# Shaping a nanobody against an Arcobacter sensor histidine kinase

We start with a nanobody whose CDR2 lies across the strands of an Arcobacter sensor histidine kinase, with CDR1 and CDR3 adding contacts alongside. Nothing here has been assayed: every structure and binding effect is a model's prediction.

Target: MVLDIEADLKIYGNKNELTEAFLNIISNSKDVLKDKNEEDRLIFIKTKKLDKNRLVISFLDSGGGIDESIISKVLEPYFTTKHKSQGTGLGLTIVDKIVRERHKGIIEIYNEAFTYNQKQYIGACFSIIFDDKF

Starting design: EVQLVESGGGTVQPGGSLRLSCEVSGTGFHILRAGWDRQAPGKQRELVATINLFDFEYYADSVKGRFAISRDKDKNTVYLEMNNLKPEDTAVYYCDVRALIDEENRTERSWGQGTQVTVSS

Predicted structure:
């Protein structure tokens, strides 16, 4: 796991809800990565201040990405492409509610191809934008 | 809304070089991800290179080692340096940008009109 967190970065909101949302995203990446070689198990959590009011938090993994035909469905209740013993599918729906409904943020999910240590990967990216003036 | 102006295309001999530019303009925006797609006649549009907000880069296997993507945040401009060009690189190249639109507090994906690159003797 690679972290790149700006100093003094603040998000205004419910701590328990935001923690739940972030942990659900991380747990989804861990589930996807568990069958990969240790050297290929990558999760990048990066933050960047866009301006005085807005910031981006990005969760990018090396898990191979999400089938484009189902990306719009991964936030729906009870959706999962995994064995039920590995998760319930509710975790990502909760992320959408916490980010969009309860914190007025933007969440986008897409596949990102990237290079790390001279090796190319494809993974799922969860990009969250918060605007703290609302 | 943002506007994209591509430039730098042209005709060049095999082994030559070109530099494409994509200048992004508009009222109140932030570029979150930028890249270049290309489409040759009779072929499907394909991703060539991307760079994101955190400077992660990606290159299609067919251009890796020959092309380099970069950006200038002060000018809101994205570049594609293309070296050792081959006839197979002949295509229309499209700038592909995802931006946050400040006033609407939403993201938007935009493409340019394209710039022709022709590699022939």
């Amino acid at each position: 796991m690679v972290l790149d967190i700006e100093a003094d970065l603040k998000i205004y909101g419910n701590k328990n809800e935001l923690t739940e949302a972030f942990l659900n995203i991380i747990s989804n990446s861990k589930d996807v990565l568990k069958d990969k070689n240790e050297e290929d198990r990558l999760i990048f959590i990066k933050t960047k201040k866009l301006d005085k009011n807005r910031l981006v938090i990005s969760f990018l993994d090396s898990g191979g990405g999400i089938d484009e035909s189902i990306i719009s469905k991964v936030l729906e209740p009870y959706f999962t492409t995994k064995h039920k013993s590995q998760g319930t599918g509710l975790g990502l729906t909760i992320v959408d509610k916490i980010v969009r409904e309860r914190h007025k943020g933007i969440i986008e999910i897409y596949n990102e191809a990237f290079t790390y240590n001279q090796k190319q990967y494809i993974g799922a990216c969860f990009s969250i934008i918060f605007d703290d003036k609302f | 809304e943002v506007q994209l102006v591509e430039s730098g295309g042209g005709t060049v001999q095999p082994g030559g070089s070109l530099r494409l530019s994509c200048e992004v303009s508009g009222t109140g925006f932030h570029i979150l991800r930028a890249g270049w797609d290309r489409q040759a006649p009779g072929k499907q549009r394909e991703l060539v290179a991307t760079i994101n907000l955190f400077d992660f880069e990606y290159y299609a296997d067919s251009v890796k080692g020959r092309f380099a993507i970069s950006r200038d945040k002060d000018k809101n401009t994205v570049y594609l340096e293309m070296n050792n060009l081959k006839p197979e690189d002949t295509a229309v190249y499209y700038c592909d940008v995802r931006a946050l639109i400040d006033e609407e507090n939403r993201t938007e994906r935009s493409w340019g009109q394209g710039t022709q690159v022709t590699v022939s003797s």

Numbering runs sequentially along each chain, without an antibody scheme. In CDR2, F54 rests against target K46, T47, K48 and S58, and F56 against target F44, K46, L60 and F114. The binder's N52 hydrogen-bonds to target E112, while its backbone bonds to target T115 and Q120. Each candidate is made from the working design, the best so far, and compared with it.

## 1. H30R and L53P

Q: How do H30R and L53P change binding?

A: They are predicted to erode it badly. In CDR1, R30 keeps histidine's bond to the target L50 backbone but leaves target D51. In CDR2, P53 trades packing on target K48, L50 and V56 for a backbone bond to K48. Proline may distort the loop, since E57 also loses a bond to target T115.

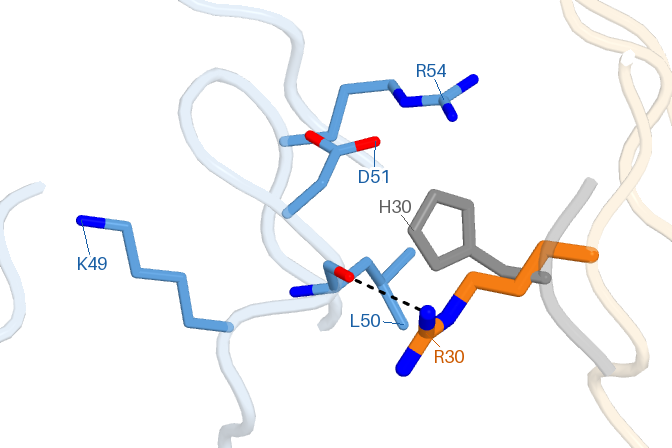
H30R near target L50 and D51, with the old side chain gray, the new one orange and target residues blue. These views use one predicted model apiece and draw its polar contacts as dashes; only those that persist from model to model count as bonds in the text.

## 2. F54W and Y58P

Q: What is the predicted effect of F54W and Y58P?

A: Negative. The bulkier W54 keeps target K46 and S58 but loses T47 and K48. P58 gives up target Q120, and neighbouring E57 loses its bonds to target T115. Either edit could be unseating CDR2.

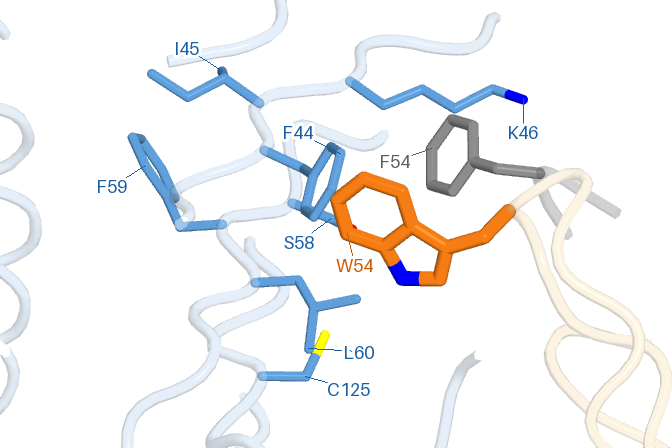
F54W among target F44, K46, S58 and L60.

## 3. F56P and E57A

Q: Do F56P and E57A enhance binding?

A: No, modelled binding is about unaltered. Yet F56's largely hydrophobic contacts and E57's bonds to target T115 both vanish. New contacts elsewhere, including binder Y58 on target F114, may compensate, but hardly explain so mild a result.

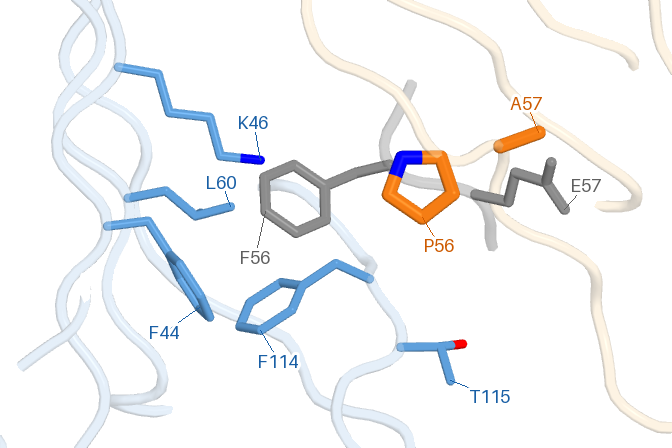
F56P and E57A beside target F44, L60, F114 and T115.

## 4. N105R and T107V

Q: What is the likely effect of N105R and T107V in CDR3?

A: A predicted gain in binding, and this becomes the working design. N105 only grazed the target, whereas the longer arginine bonds to the target K104 backbone and lies against F134. V107 still touches target E108, without threonine's hydrogen bond, and binder R98 loses its salt bridge there. Arginine's reach plausibly outweighs those losses, though the edits are not separated.

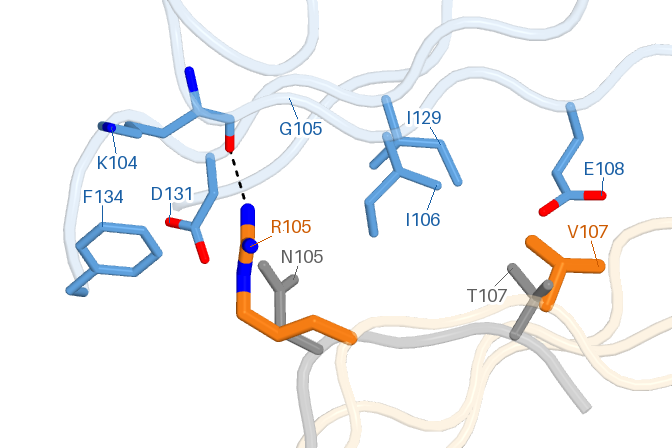
N105R and T107V near target K104, E108 and F134.

## 5. H30D and N52R

Q: Do H30D and N52R bring stronger binding than the working design?

A: No, predicted binding weakens sharply. D30 gains a salt bridge to target R54, but faces the like charge of target D51, to which histidine was bonded. In CDR2, R52 turns asparagine's hydrogen bond with target E112 into a salt bridge, while binder E57 loses its bonds to target T115. New salt bridges apparently need not mean a better fit.

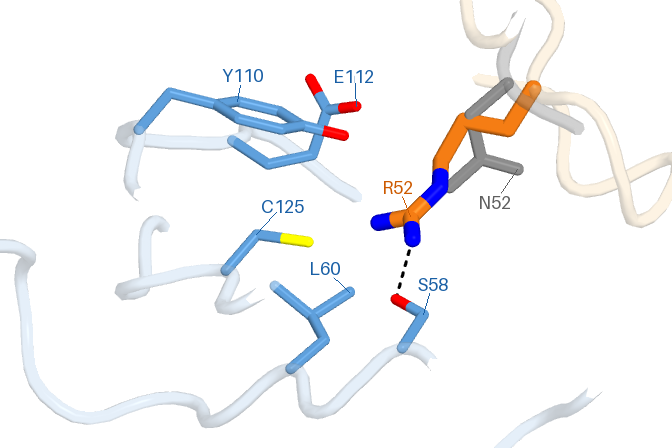
N52R near target S58, Y110 and E112.

## 6. F54L, R98F and D102E

Q: What happens if we go with F54L, R98F and D102E?

A: Modelled binding gets much weaker. L54 leaves target T47, K48 and S58 for F44 and L60, suggesting that CDR2 has slid. In CDR3, F98 touches target Y110 as arginine did, while E102 loses the salt bridge to target R54 and sits near acidic target D51.

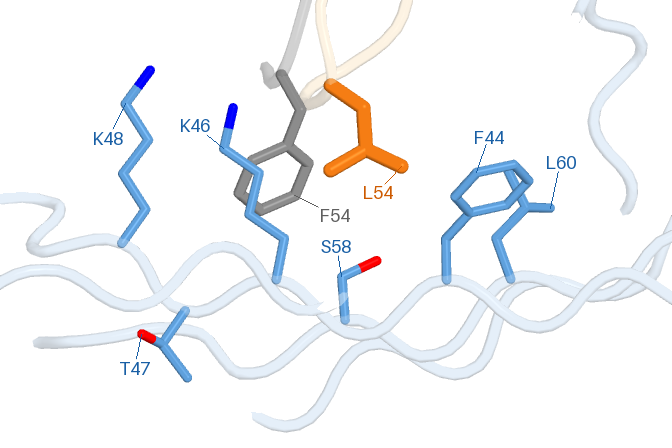
F54L among target F44, K46, S58 and L60.

## 7. F54Y and E57I

Q: How do F54Y and E57I change binding?

A: They are predicted to boost it, so both join the working design. Y54 keeps all of phenylalanine's packing and adds hydrogen bonds to target S58 and the K46 backbone. A hydroxyl suits a strand surface with such polar partners. I57 preserves the bonds to target T115, which use its backbone. The new contacts point to tyrosine, but I57 may contribute.

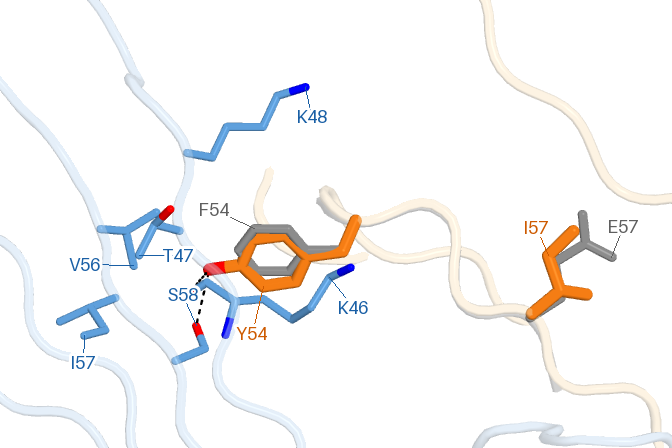
F54Y and E57I, with target K46, K48 and S58.

## 8. F56M and D102V

Q: What is the predicted effect of F56M and D102V?

A: Neutral. Flexible, hydrophobic M56 covers the same target residues as phenylalanine. V102 gives up the salt bridge to target R54 but also removes a negative charge near target D51, and these effects may cancel. Neither edit is kept here.

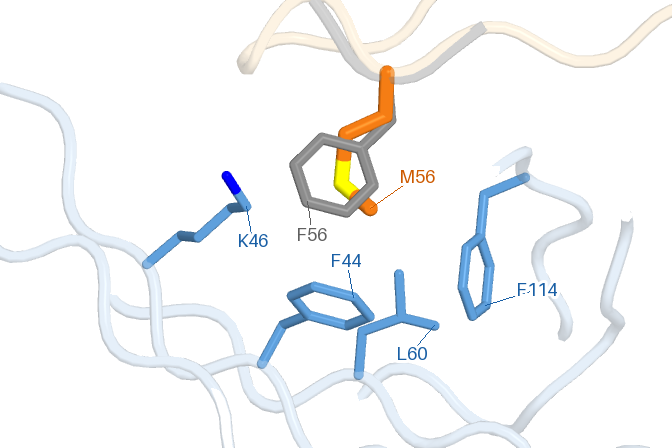
F56M against target F44, K46, L60 and F114.

## 9. R33S, L53I and D102V

Q: Do R33S, L53I and D102V enhance binding?

A: Yes, computed binding improves, and all three enter the working design. In CDR1, the short S33 gives up arginine's contact with target E112. I53 touches target K48 as leucine did, and V102 again sheds both an attraction and a repulsion. No new contact explains the gain.

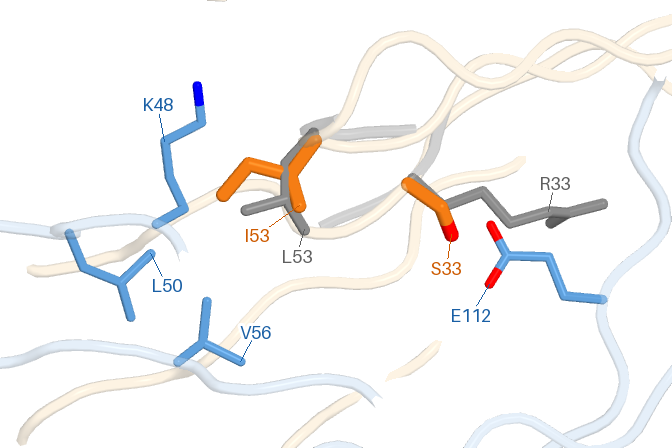
L53I and R33S, with target K48, L50 and E112.

## 10. N52F and V107R

Q: What is the likely effect of N52F and V107R?

A: A large predicted loss, with no reliable placement on the target. Phenylalanine cannot supply N52's side-chain bond to target E112, and arginine is much larger than the valine beside target E108. Without a trustworthy structure, these remain possible causes only.

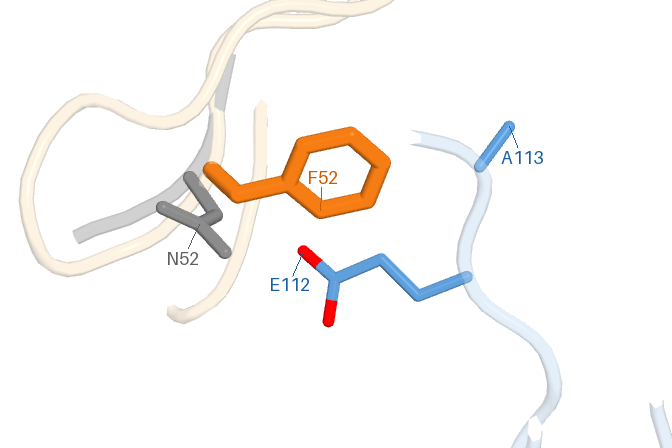
N52F laid onto the earlier design's pose, beside target E112 and A113.

## 11. Y58R and Y59L

Q: Do Y58R and Y59L bring stronger binding than the working design?

A: No, modelled binding falls steeply. R58 keeps target A113 but loses tyrosine's packing on Q120, and L59 loses the backbone bond to that same glutamine. Binder I57 also drops a bond to target T115, suggesting that this end of CDR2 loosens.

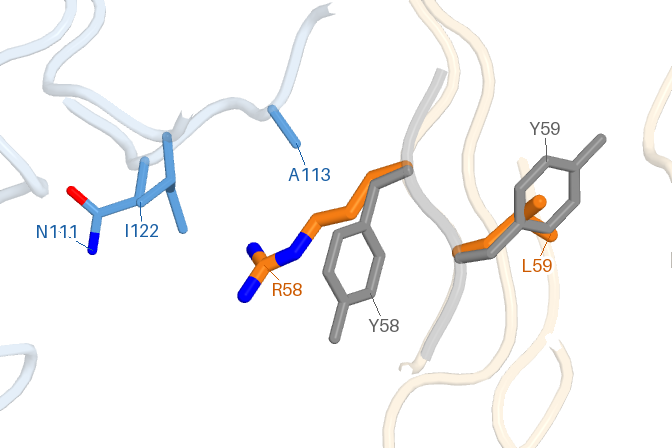
Y58R and Y59L near target N111, A113 and I122, with the old binder laid onto the new pose.

## 12. N52K and I53R

Q: What happens if we go with N52K and I53R?

A: Predicted binding gets far weaker, and the nanobody finds no dependable position. Lysine might pair with target E112, but needs more room than asparagine. Arginine puts a positive charge where isoleucine touched target K48. Crowding and repulsion are both plausible.

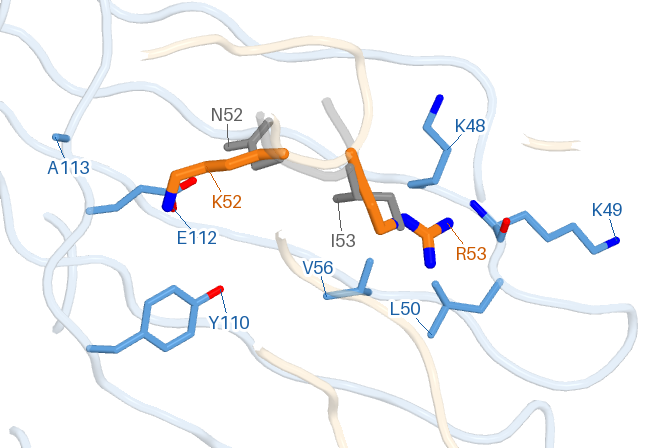
I53R and N52K laid onto the earlier design's pose, near target K48, L50 and E112.

## 13. Y54F and Y58R

Q: How do Y54F and Y58R change binding?

A: They are expected to erode it severely. F54 still fits against the strands but loses the hydrogen bonds to target K46 and S58. R58 again leaves target Q120, and binder N52 lets go of target E112. Because Y58R also appears in candidate 11, we cannot pin the loss on the missing hydroxyl.

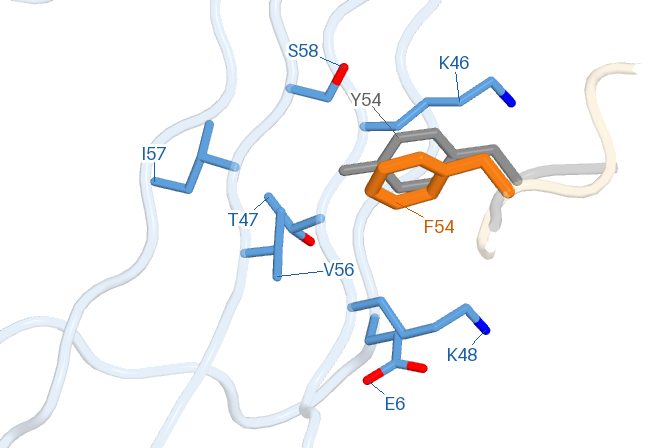
Y54F beside target K46, K48, V56 and S58.

## 14. I53V and Y54Q

Q: What is the predicted effect of I53V and Y54Q?

A: Negative. V53 still touches target K48. Q54 retains hydrogen bonds to target K46 and S58 but no longer reaches K48. Those bonds may need the broad surface of a ring alongside them, although the smaller valine could also cost something.

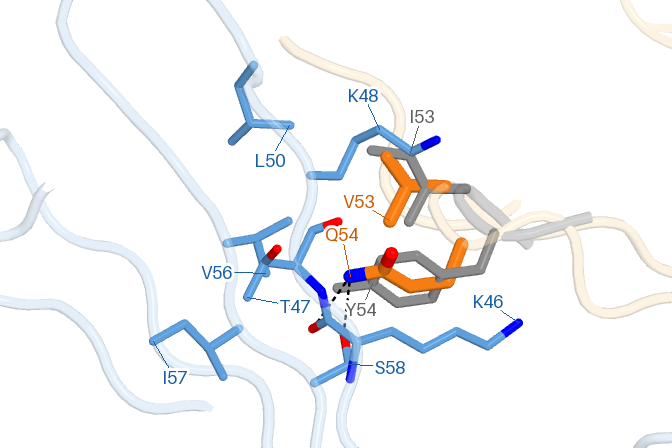
Y54Q and I53V near target K46, K48 and S58.

## 15. Y54R, Y58F and R105Q

Q: Do Y54R, Y58F and R105Q enhance binding?

A: No, they greatly reduce it in the model. R54 on the binder gains a salt bridge to target E112 but leaves T47 and K48. F58 keeps tyrosine's contacts, though binder Y59 loses its bond to target Q120. Q105 loses arginine's bond to target K104 and the salt bridge it makes with target D131 in the working design. The blame may be shared.

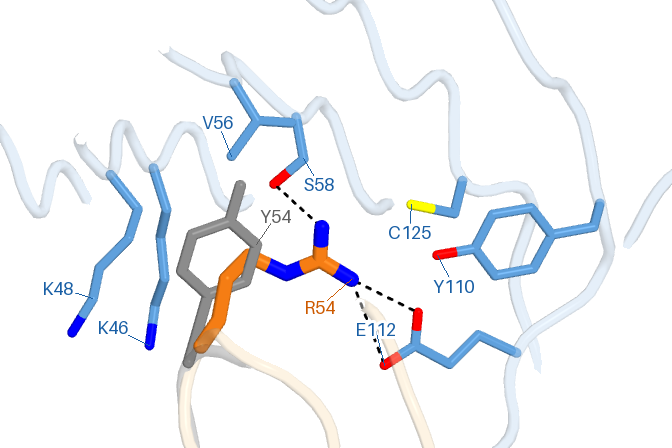
Y54R among target K46, S58 and E112.

## The resulting design

Candidate 9 is the best overall, carrying R33S, L53I, F54Y, E57I, D102V, N105R and T107V. It is predicted to bind far better than the start, with a confidently modelled interface.

Final design: EVQLVESGGGTVQPGGSLRLSCEVSGTGFHILSAGWDRQAPGKQRELVATINIYDFIYYADSVKGRFAISRDKDKNTVYLEMNNLKPEDTAVYYCDVRALIVEERRVERSWGQGTQVTVSS

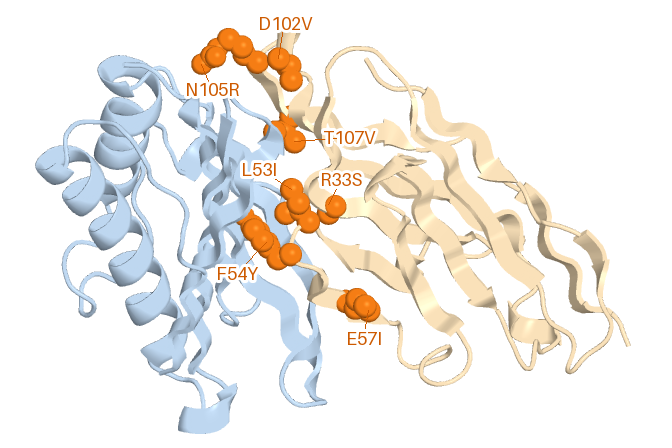
The whole final complex, with the target pale blue, the binder pale orange and changed side chains as orange spheres.

## What this target wants

The predictions favor an interface carried by CDR2, though edits always came in groups and individual preferences are inferred. On the binder, they favor a compact polar N52 facing target E112, an aliphatic residue at 53, and Y54 combining ring packing with bonds to target K46 and S58. Position 56 suits phenylalanine or methionine, yet appears forgiving. Positions 57 to 59 offer backbone bonds to target T115 and Q120, with a ring at 58.

Outside CDR2, they favor binder H30 beside target D51, a long positive R105 reaching target K104 and D131, and small hydrophobic V107 by target E108. An acid at binder 102 appears dispensable.

The predictions argue against bulky replacements at binder 52, proline or arginine at 53 and 58, and swapping out Y54. Above all, they discourage adding a salt bridge at the expense of the way CDR2 lies on the strands.